# Tuning a minibinder against a Streptomyces fibronectin type-III domain protein

The target is a fibronectin type-III domain-containing protein from Streptomyces, or possibly one domain of it. Its site is a set of β-strands and neighbouring loops, with aromatic, aliphatic and proline side chains among the polar ones.

Target sequence: MGSGVRTLRIAAVSAGLALTLGATAAPATAHTQRSTATTPARTAAAPAPTGLAYTYDAAGQTVTVTWNPQDPADTLTRNYRPGLCGPTPQDPCFIAPHVILGTSYSFKKAPGTAPAYIKIYAETATHTLTGSQTLTVTV

Starting binder, 64 residues: MLLFDDFDPEIIKAAKETREKGAKEAKFRIENEKGEYKWYLFRLVPHRDFDGNPIVKFELIKEL

Every structure and binding outcome here is predicted, not measured. Each variant is made from the best design so far, the parent sequence, and its mutations carry forward only if it improves on that parent. Mutations are always in the binder.

## The N-terminal loop and the strands

We begin with Met1→Tyr, at a methionine that only grazes target Ser106. In the prediction, this variant matches the parent sequence. The tyrosine settles against target His98, but the binder shifts and its Asp6 leaves target Leu84, so one contact may simply replace another.

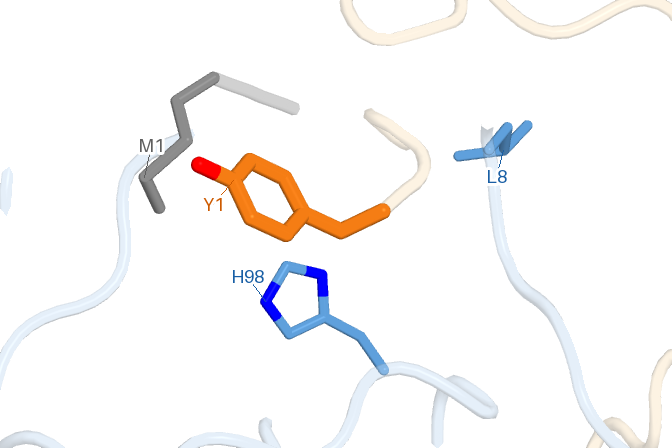
Met1→Tyr near target Leu8 and His98, with the old binder laid onto the new pose, the old side chain gray, the new one orange and target residues blue. The close-ups each come from a single predicted structure, whose polar contacts are dashed; the text counts only contacts that most of the models share.

Asp8→Asn + Phe50→Pro changes two loops. Asp8 has no stable partner, while Phe50 lies against target Ala45 and Thr128 and shares a backbone hydrogen bond with target Leu129. The variant is predicted to bind worse, and it cannot be placed reliably on the target. Proline lacks an amide hydrogen and restricts the backbone, which could spoil that pairing, though Asn8 may also contribute.

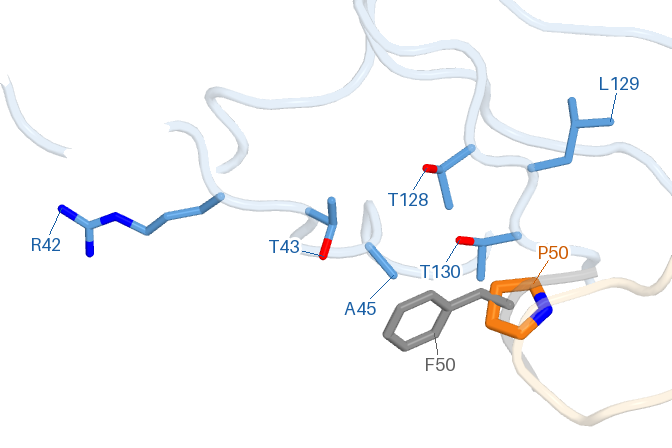
Phe50→Pro with target Ala45, Thr128 and Leu129.

In Asp49→Phe + Phe58→Arg, the aspartate on strand 2 touches target Tyr121, and the phenylalanine on strand 3 meets target Phe94 while pairing with the backbone of target Ile95. Together, the mutations yield a far looser binder in the model. No dependable pose emerges. A charge beside the target's aromatic ring is a plausible cause, but the two changes are not separated.

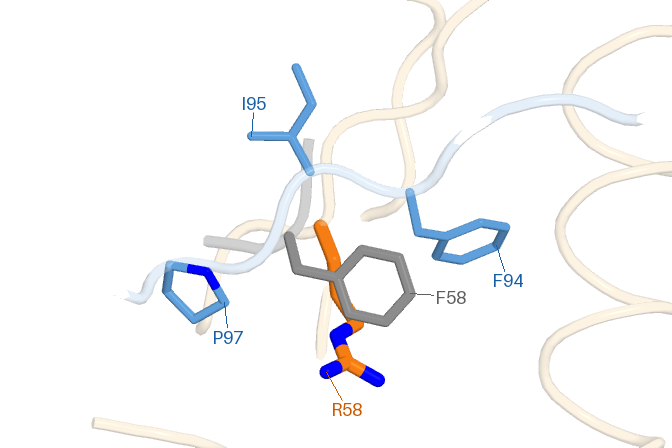
Phe58→Arg with target Phe94, Ile95 and Pro97.

Asp6→Leu replaces a loop carboxylate lying against target Leu84, Phe107 and Ala116. Relative to the parent sequence, predicted binding is essentially unchanged. Leucine contacts target Leu84 and Phe94, which suits its chemistry, but the binder moves and its Asp49 and Ile55 lose target Tyr121 and Cys93, respectively. Gains and losses may cancel.

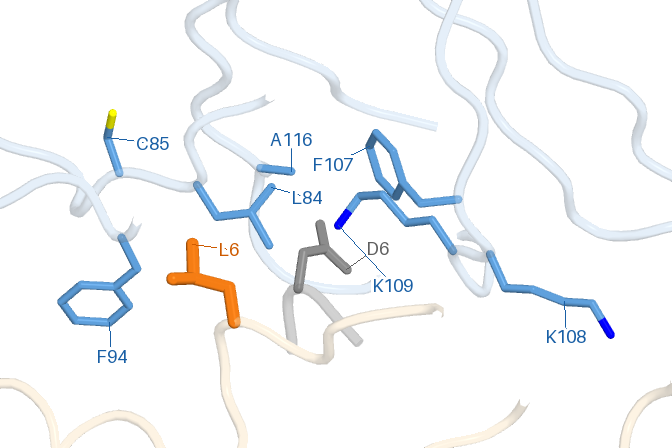
Asp6→Leu with target Leu84, Phe94, Phe107 and Ala116.

Phe58→Trp enlarges the ring that rests on target Phe94. Its computed standing is level with the parent sequence. Tryptophan keeps that contact and a hydrogen bond to the target's Ile95 backbone, and reaches target Leu8, Ala96 and Pro97. Binder Phe4, Asp6 and Ile55 each lose a contact as the pose adjusts, perhaps offsetting the extra surface.

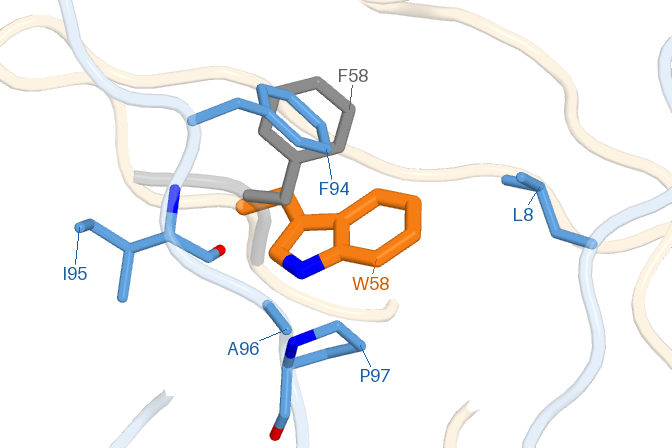
Phe58→Trp with target Leu8, Phe94, Ile95, Ala96 and Pro97.

## The helix, strand 3 and the flanking loops

Asp6→Pro + Arg19→Leu alters the aspartate beside target Leu84, Phe107 and Ala116, along with a helix arginine that leans on target Pro92. This variant is predicted to bind better and becomes the parent sequence. Pro6 retains target Leu84, and Leu19 retains target Pro92. In the shifted pose, binder Met1, Phe4 and Phe7 gain target His98, Leu84 and Pro87, respectively. Proline may hold the loop in a useful shape, although neither mutation can take the credit alone.

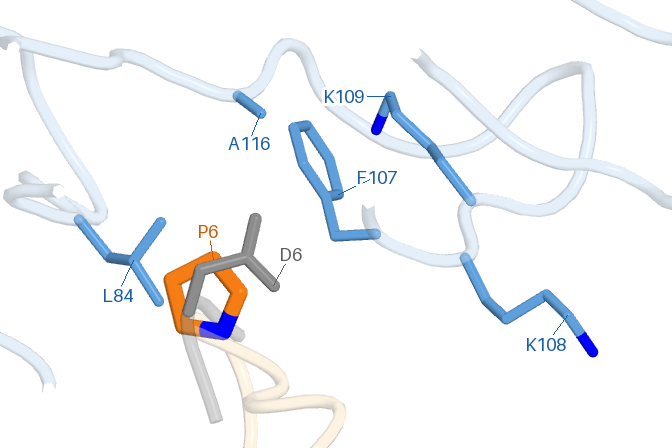
Asp6→Pro with target Leu84, Phe107 and Ala116.

Val56→Trp sits where strand 3 hydrogen-bonds to the backbone of target Cys93 and Ile95. It yields a binder modelled as equivalent to the parent sequence. The pairing survives and the indole reaches target Phe94, while binder Phe7 and Ile12 replace Phe4 and Pro6 against target Leu84. This position seems to work mainly through its backbone.

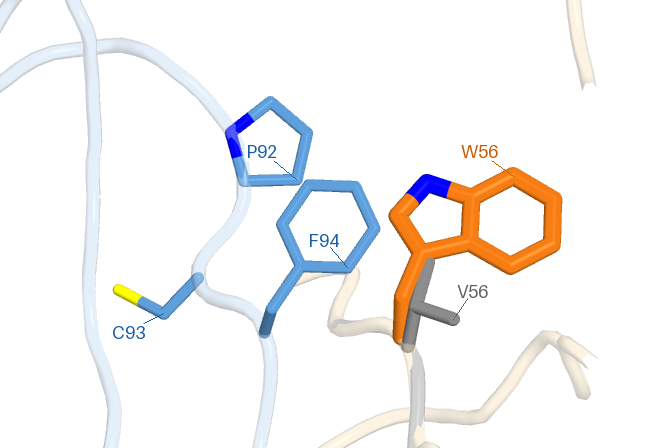
Val56→Trp with target Pro92, Cys93 and Phe94.

Phe4→His + Phe50→Leu exchanges two phenyl rings, the first against target Leu84 and the second against target Ala45 and Thr128. Predicted binding deteriorates. Leu50 preserves the old contacts, including the backbone bond to target Leu129, whereas His4 lies against target Lys108 instead. Losing nonpolar packing at position 4 is a reasonable explanation, but the smaller side chain at 50 could also cost something.

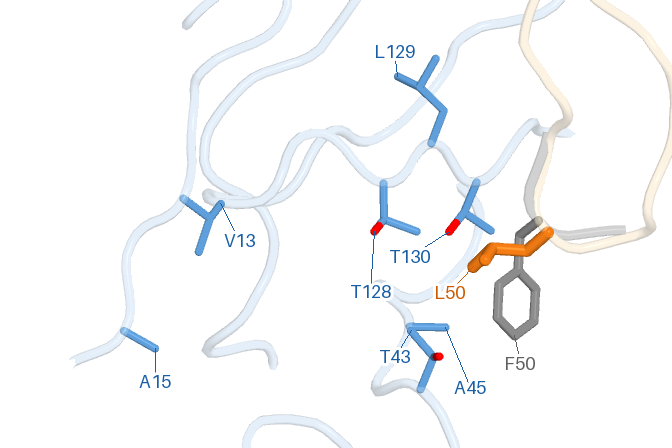
Phe50→Leu with target Ala45, Thr128 and Leu129.

Lys57→His changes a strand 3 lysine that runs along target Ile95 and Leu129, close to the like charge of target Arg81. The variant is predicted to underperform the parent sequence. Of those partners, histidine keeps only Ile95. The reach of lysine's hydrocarbon chain may be worth more than relief from the repulsion.

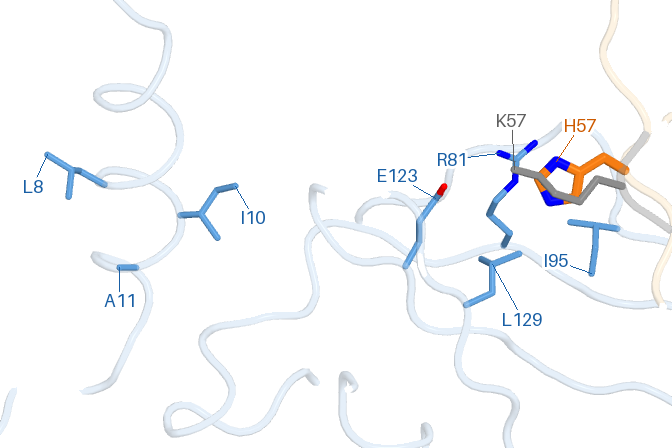
Lys57→His with target Arg81, Ile95 and Leu129.

## The N-terminus and the sheet

In Leu2→Thr + Leu3→Glu, the first leucine makes a backbone hydrogen bond to target His98 and the second rests on target Lys108. The variant is expected to bind about as well as its parent. Both new residues merely brush those partners, and Glu3 forms no salt bridge with the lysine. Binder Phe42 gains target Pro97, which may compensate.

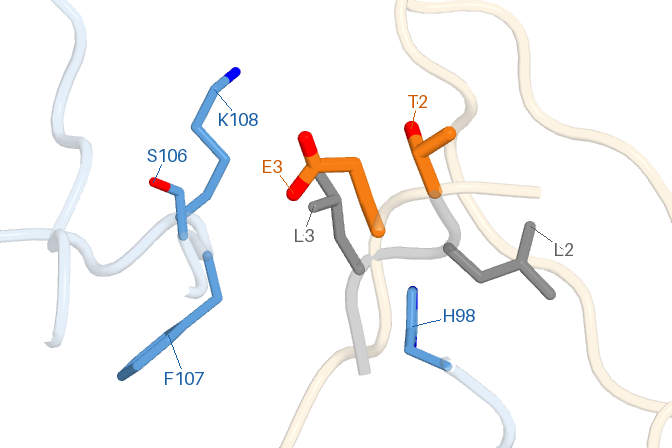
Leu2→Thr + Leu3→Glu with target His98, Ser106, Phe107 and Lys108.

Met1→Tyr comes up again, now with the methionine against target His98 and Tyr105. It yields a binder of much the same predicted strength as the parent sequence. Tyrosine holds only His98, and binder Phe7 slips off target Pro87. The ring appears to offer no advantage in either background.

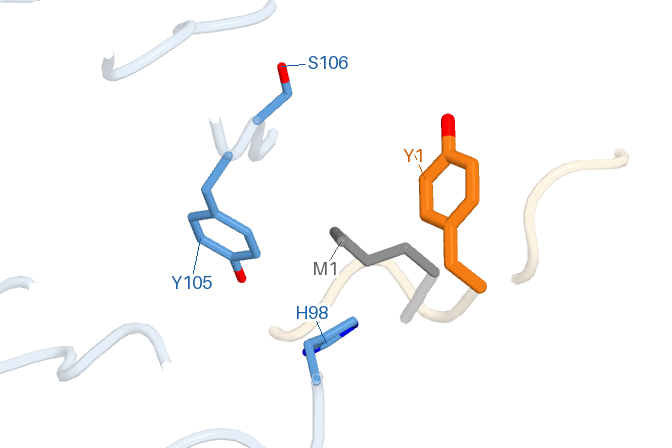
Met1→Tyr with target His98, Tyr105 and Ser106.

Glu59→Leu replaces a strand 3 glutamate that just skims target Pro97. Computed binding stays about the same. The leucine finds no lasting partner on the target, so its added hydrophobic surface probably goes unused.

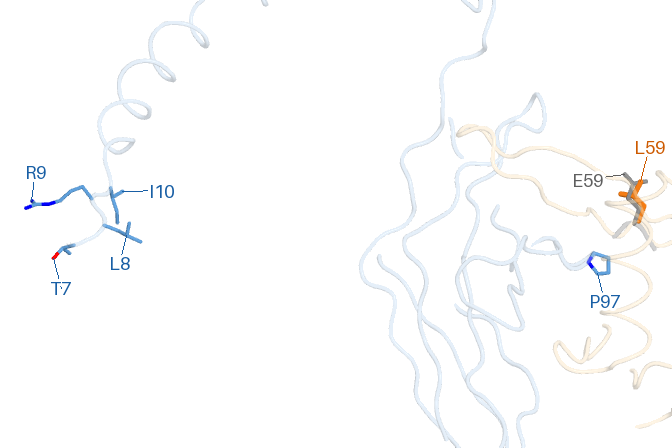
Glu59→Leu with target Leu8, Arg9 and Pro97.

His47→Phe + Lys57→Trp involves a strand 2 histidine at the fringe of target His127 and Leu129, and the lysine lying on target Ile95 and Leu129. The pair matches the parent sequence in the prediction. Phe47 meets target Leu129, and Trp57 covers target Arg81, Ile95 and Leu129, consistent with reach mattering at 57. Binder Ile12 and Ala15, however, come away from target Phe94, possibly cancelling any benefit.

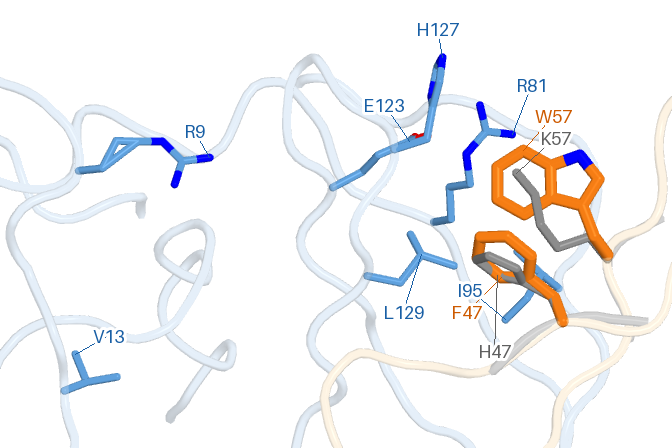
His47→Phe + Lys57→Trp with target Arg81, Ile95, His127 and Leu129.

## The helix face

Ala15→Val adds two methyl groups to a helix residue touching target Phe94. The variant is predicted to bind far better and becomes the parent sequence. Valine has the same partner, while binder Pro6 loses target Leu84 and binder Ile12 loses target Phe94. A snugger fit against the ring is the likely reason, though the contacts alone do not explain so large an effect.

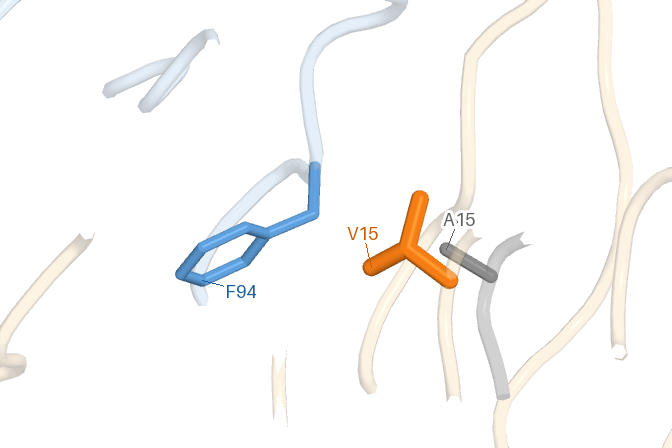
Ala15→Val with target Phe94.

One turn along the helix, Leu19→Lys changes the residue resting on target Pro92. It yields a binder computed to be on a par with the parent sequence. Lysine lies against the same proline, presumably through its methylene groups. Since a positive charge is tolerated here, removing arginine's charge is a doubtful explanation for the earlier gain from Asp6→Pro + Arg19→Leu.

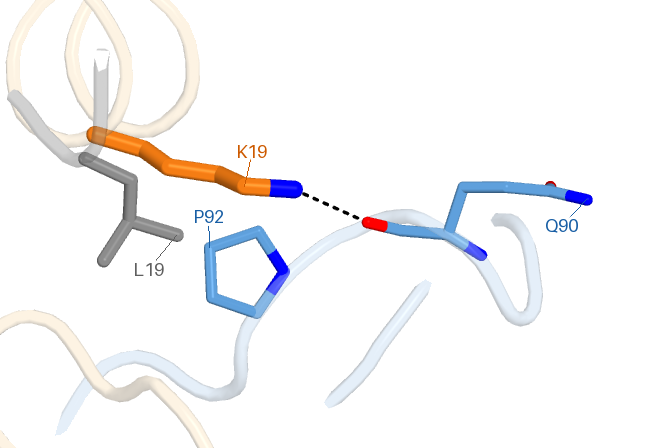
Leu19→Lys with target Gln90 and Pro92.

## The N-terminal loop and the rim of the site

Leu2→Glu + Glu59→Asp changes a leucine that both nestles against target His98 and hydrogen-bonds to it through the backbone, plus the glutamate at the edge of target Pro97. Predicted binding deteriorates sharply. Glu2 keeps the hydrogen bond but not the packing, and Asp59 has no stable partner. Binder Met1, Phe4 and Leu60 lose target Tyr105, Leu84 and Pro97, respectively. A charge at position 2 may unsettle the loop, but an effect of aspartate on strand 3 cannot be excluded.

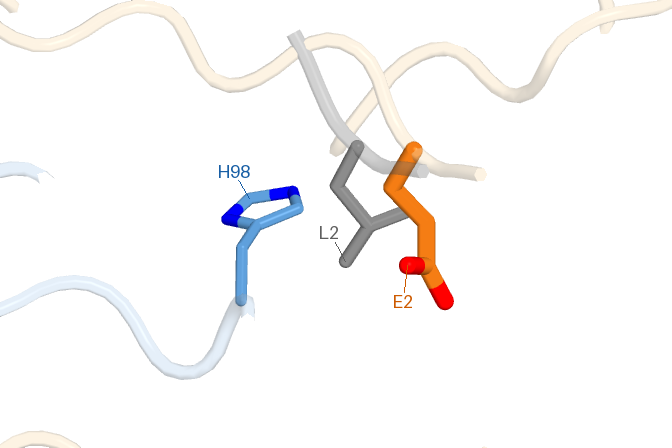
Leu2→Glu with target His98.

Arg48→Lys swaps a strand 2 residue that makes no persistent contact with the target. The variant is predicted to match the parent sequence. The pose moves, but lysine is equally unengaged, as one might expect of a conservative change outside the contact surface.

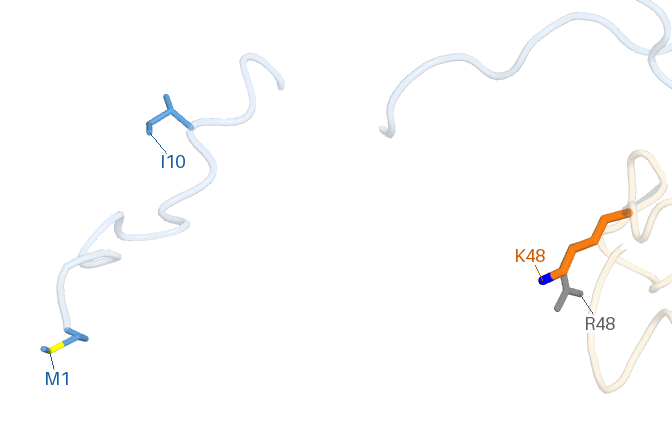
Arg48→Lys with target Met1 and Ile10.

Phe7→Leu trims a loop side chain lying against target Ala114 and Ala116. The variant binds better in the model and becomes the parent sequence. Leucine keeps only Ala114, but binder Phe4 gains a backbone hydrogen bond with target Lys108, and binder Pro6 returns to target Leu84. The smaller side chain probably lets the loop seat more closely.

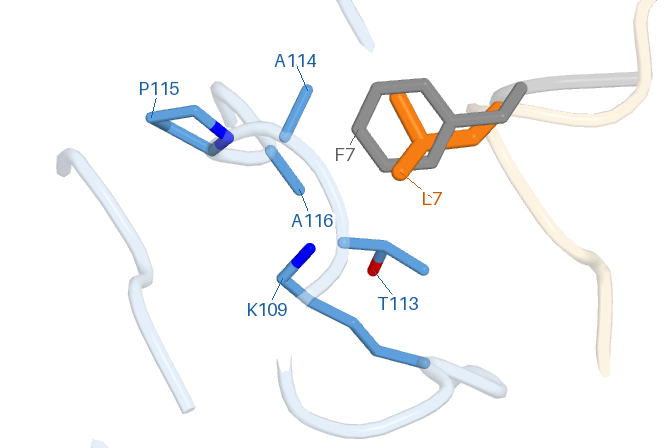
Phe7→Leu with target Ala114, Pro115 and Ala116.

Leu2→Ser changes only the residue whose backbone bonds to target His98. It yields a far looser predicted binder. Serine lies against target Phe107 instead, and the binder shifts: its Met1 leaves target His98, while its Phe4 loses the backbone bond to target Lys108 and its Glu31 stops packing there. Leucine may help position the whole loop. Threonine was tolerated alongside Glu3 in an earlier parent, so the requirement may depend on some nonpolar bulk or on the surrounding sequence.

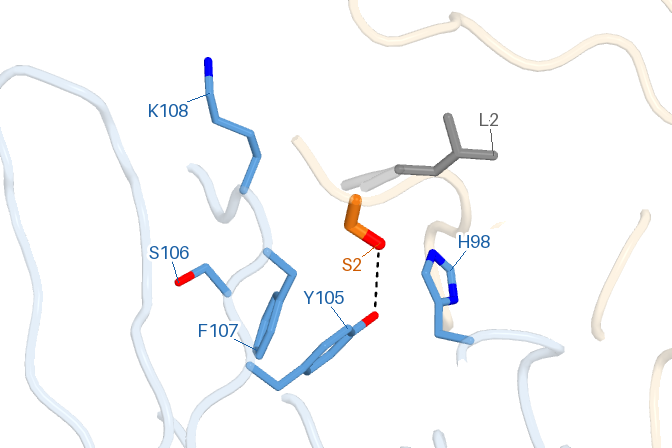
Leu2→Ser with target His98, Phe107 and Lys108.

## The whole interface

The best design overall carries Asp6→Pro + Phe7→Leu + Ala15→Val + Arg19→Leu. It is predicted to bind far better than the starting binder, and its interface is modelled with confidence.

Final binder: MLLFDPLDPEIIKAVKETLEKGAKEAKFRIENEKGEYKWYLFRLVPHRDFDGNPIVKFELIKEL

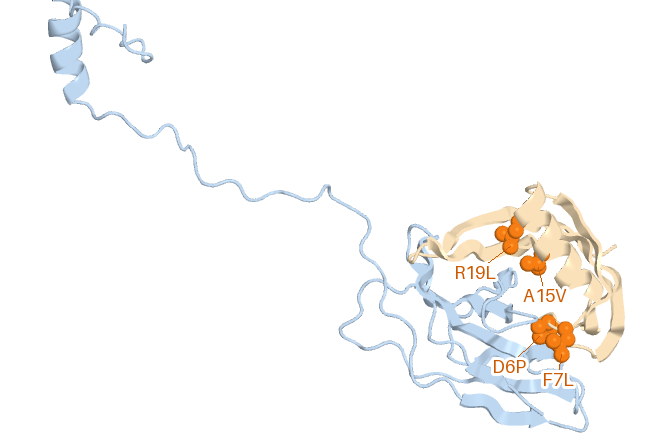
The final complex, with the target pale blue, the binder pale orange and side chains that differ from the start as orange spheres.

The predictions favor a binder that pairs a strand with the target and surrounds target Phe94 with nonpolar side chains. Binder Val56 and Phe58 supply the backbone bonds to target Cys93 and Ile95, while binder Phe4, Ile11, Val15 and Phe58 gather around the ring. Valine in place of alanine at 15 is the clearest single gain, whereas tryptophan at 56 or 58 adds nothing overall. Nearby, binder position 57 seems to need a long side chain, position 19 accepts leucine or lysine against target Pro92, and Phe50 provides another backbone attachment at target Leu129.

In the binder's N-terminal loop, the predictions favor leucine at 2, phenylalanine at 4 and leucine over phenylalanine at 7, with proline at 6 supported only in combination with Leu19. This arrangement lays the loop across target Leu84, His98 and Lys108, and binder Glu31 adds a salt bridge to that lysine.

They argue against serine at binder position 2 and histidine at 57. Glutamate at 2, histidine at 4, proline at 50 and arginine at 58 are also suspect, though each appears only with a second mutation. On this target, the models generally reward a close nonpolar fit that preserves the backbone pairing, and extra bulk alone is not enough.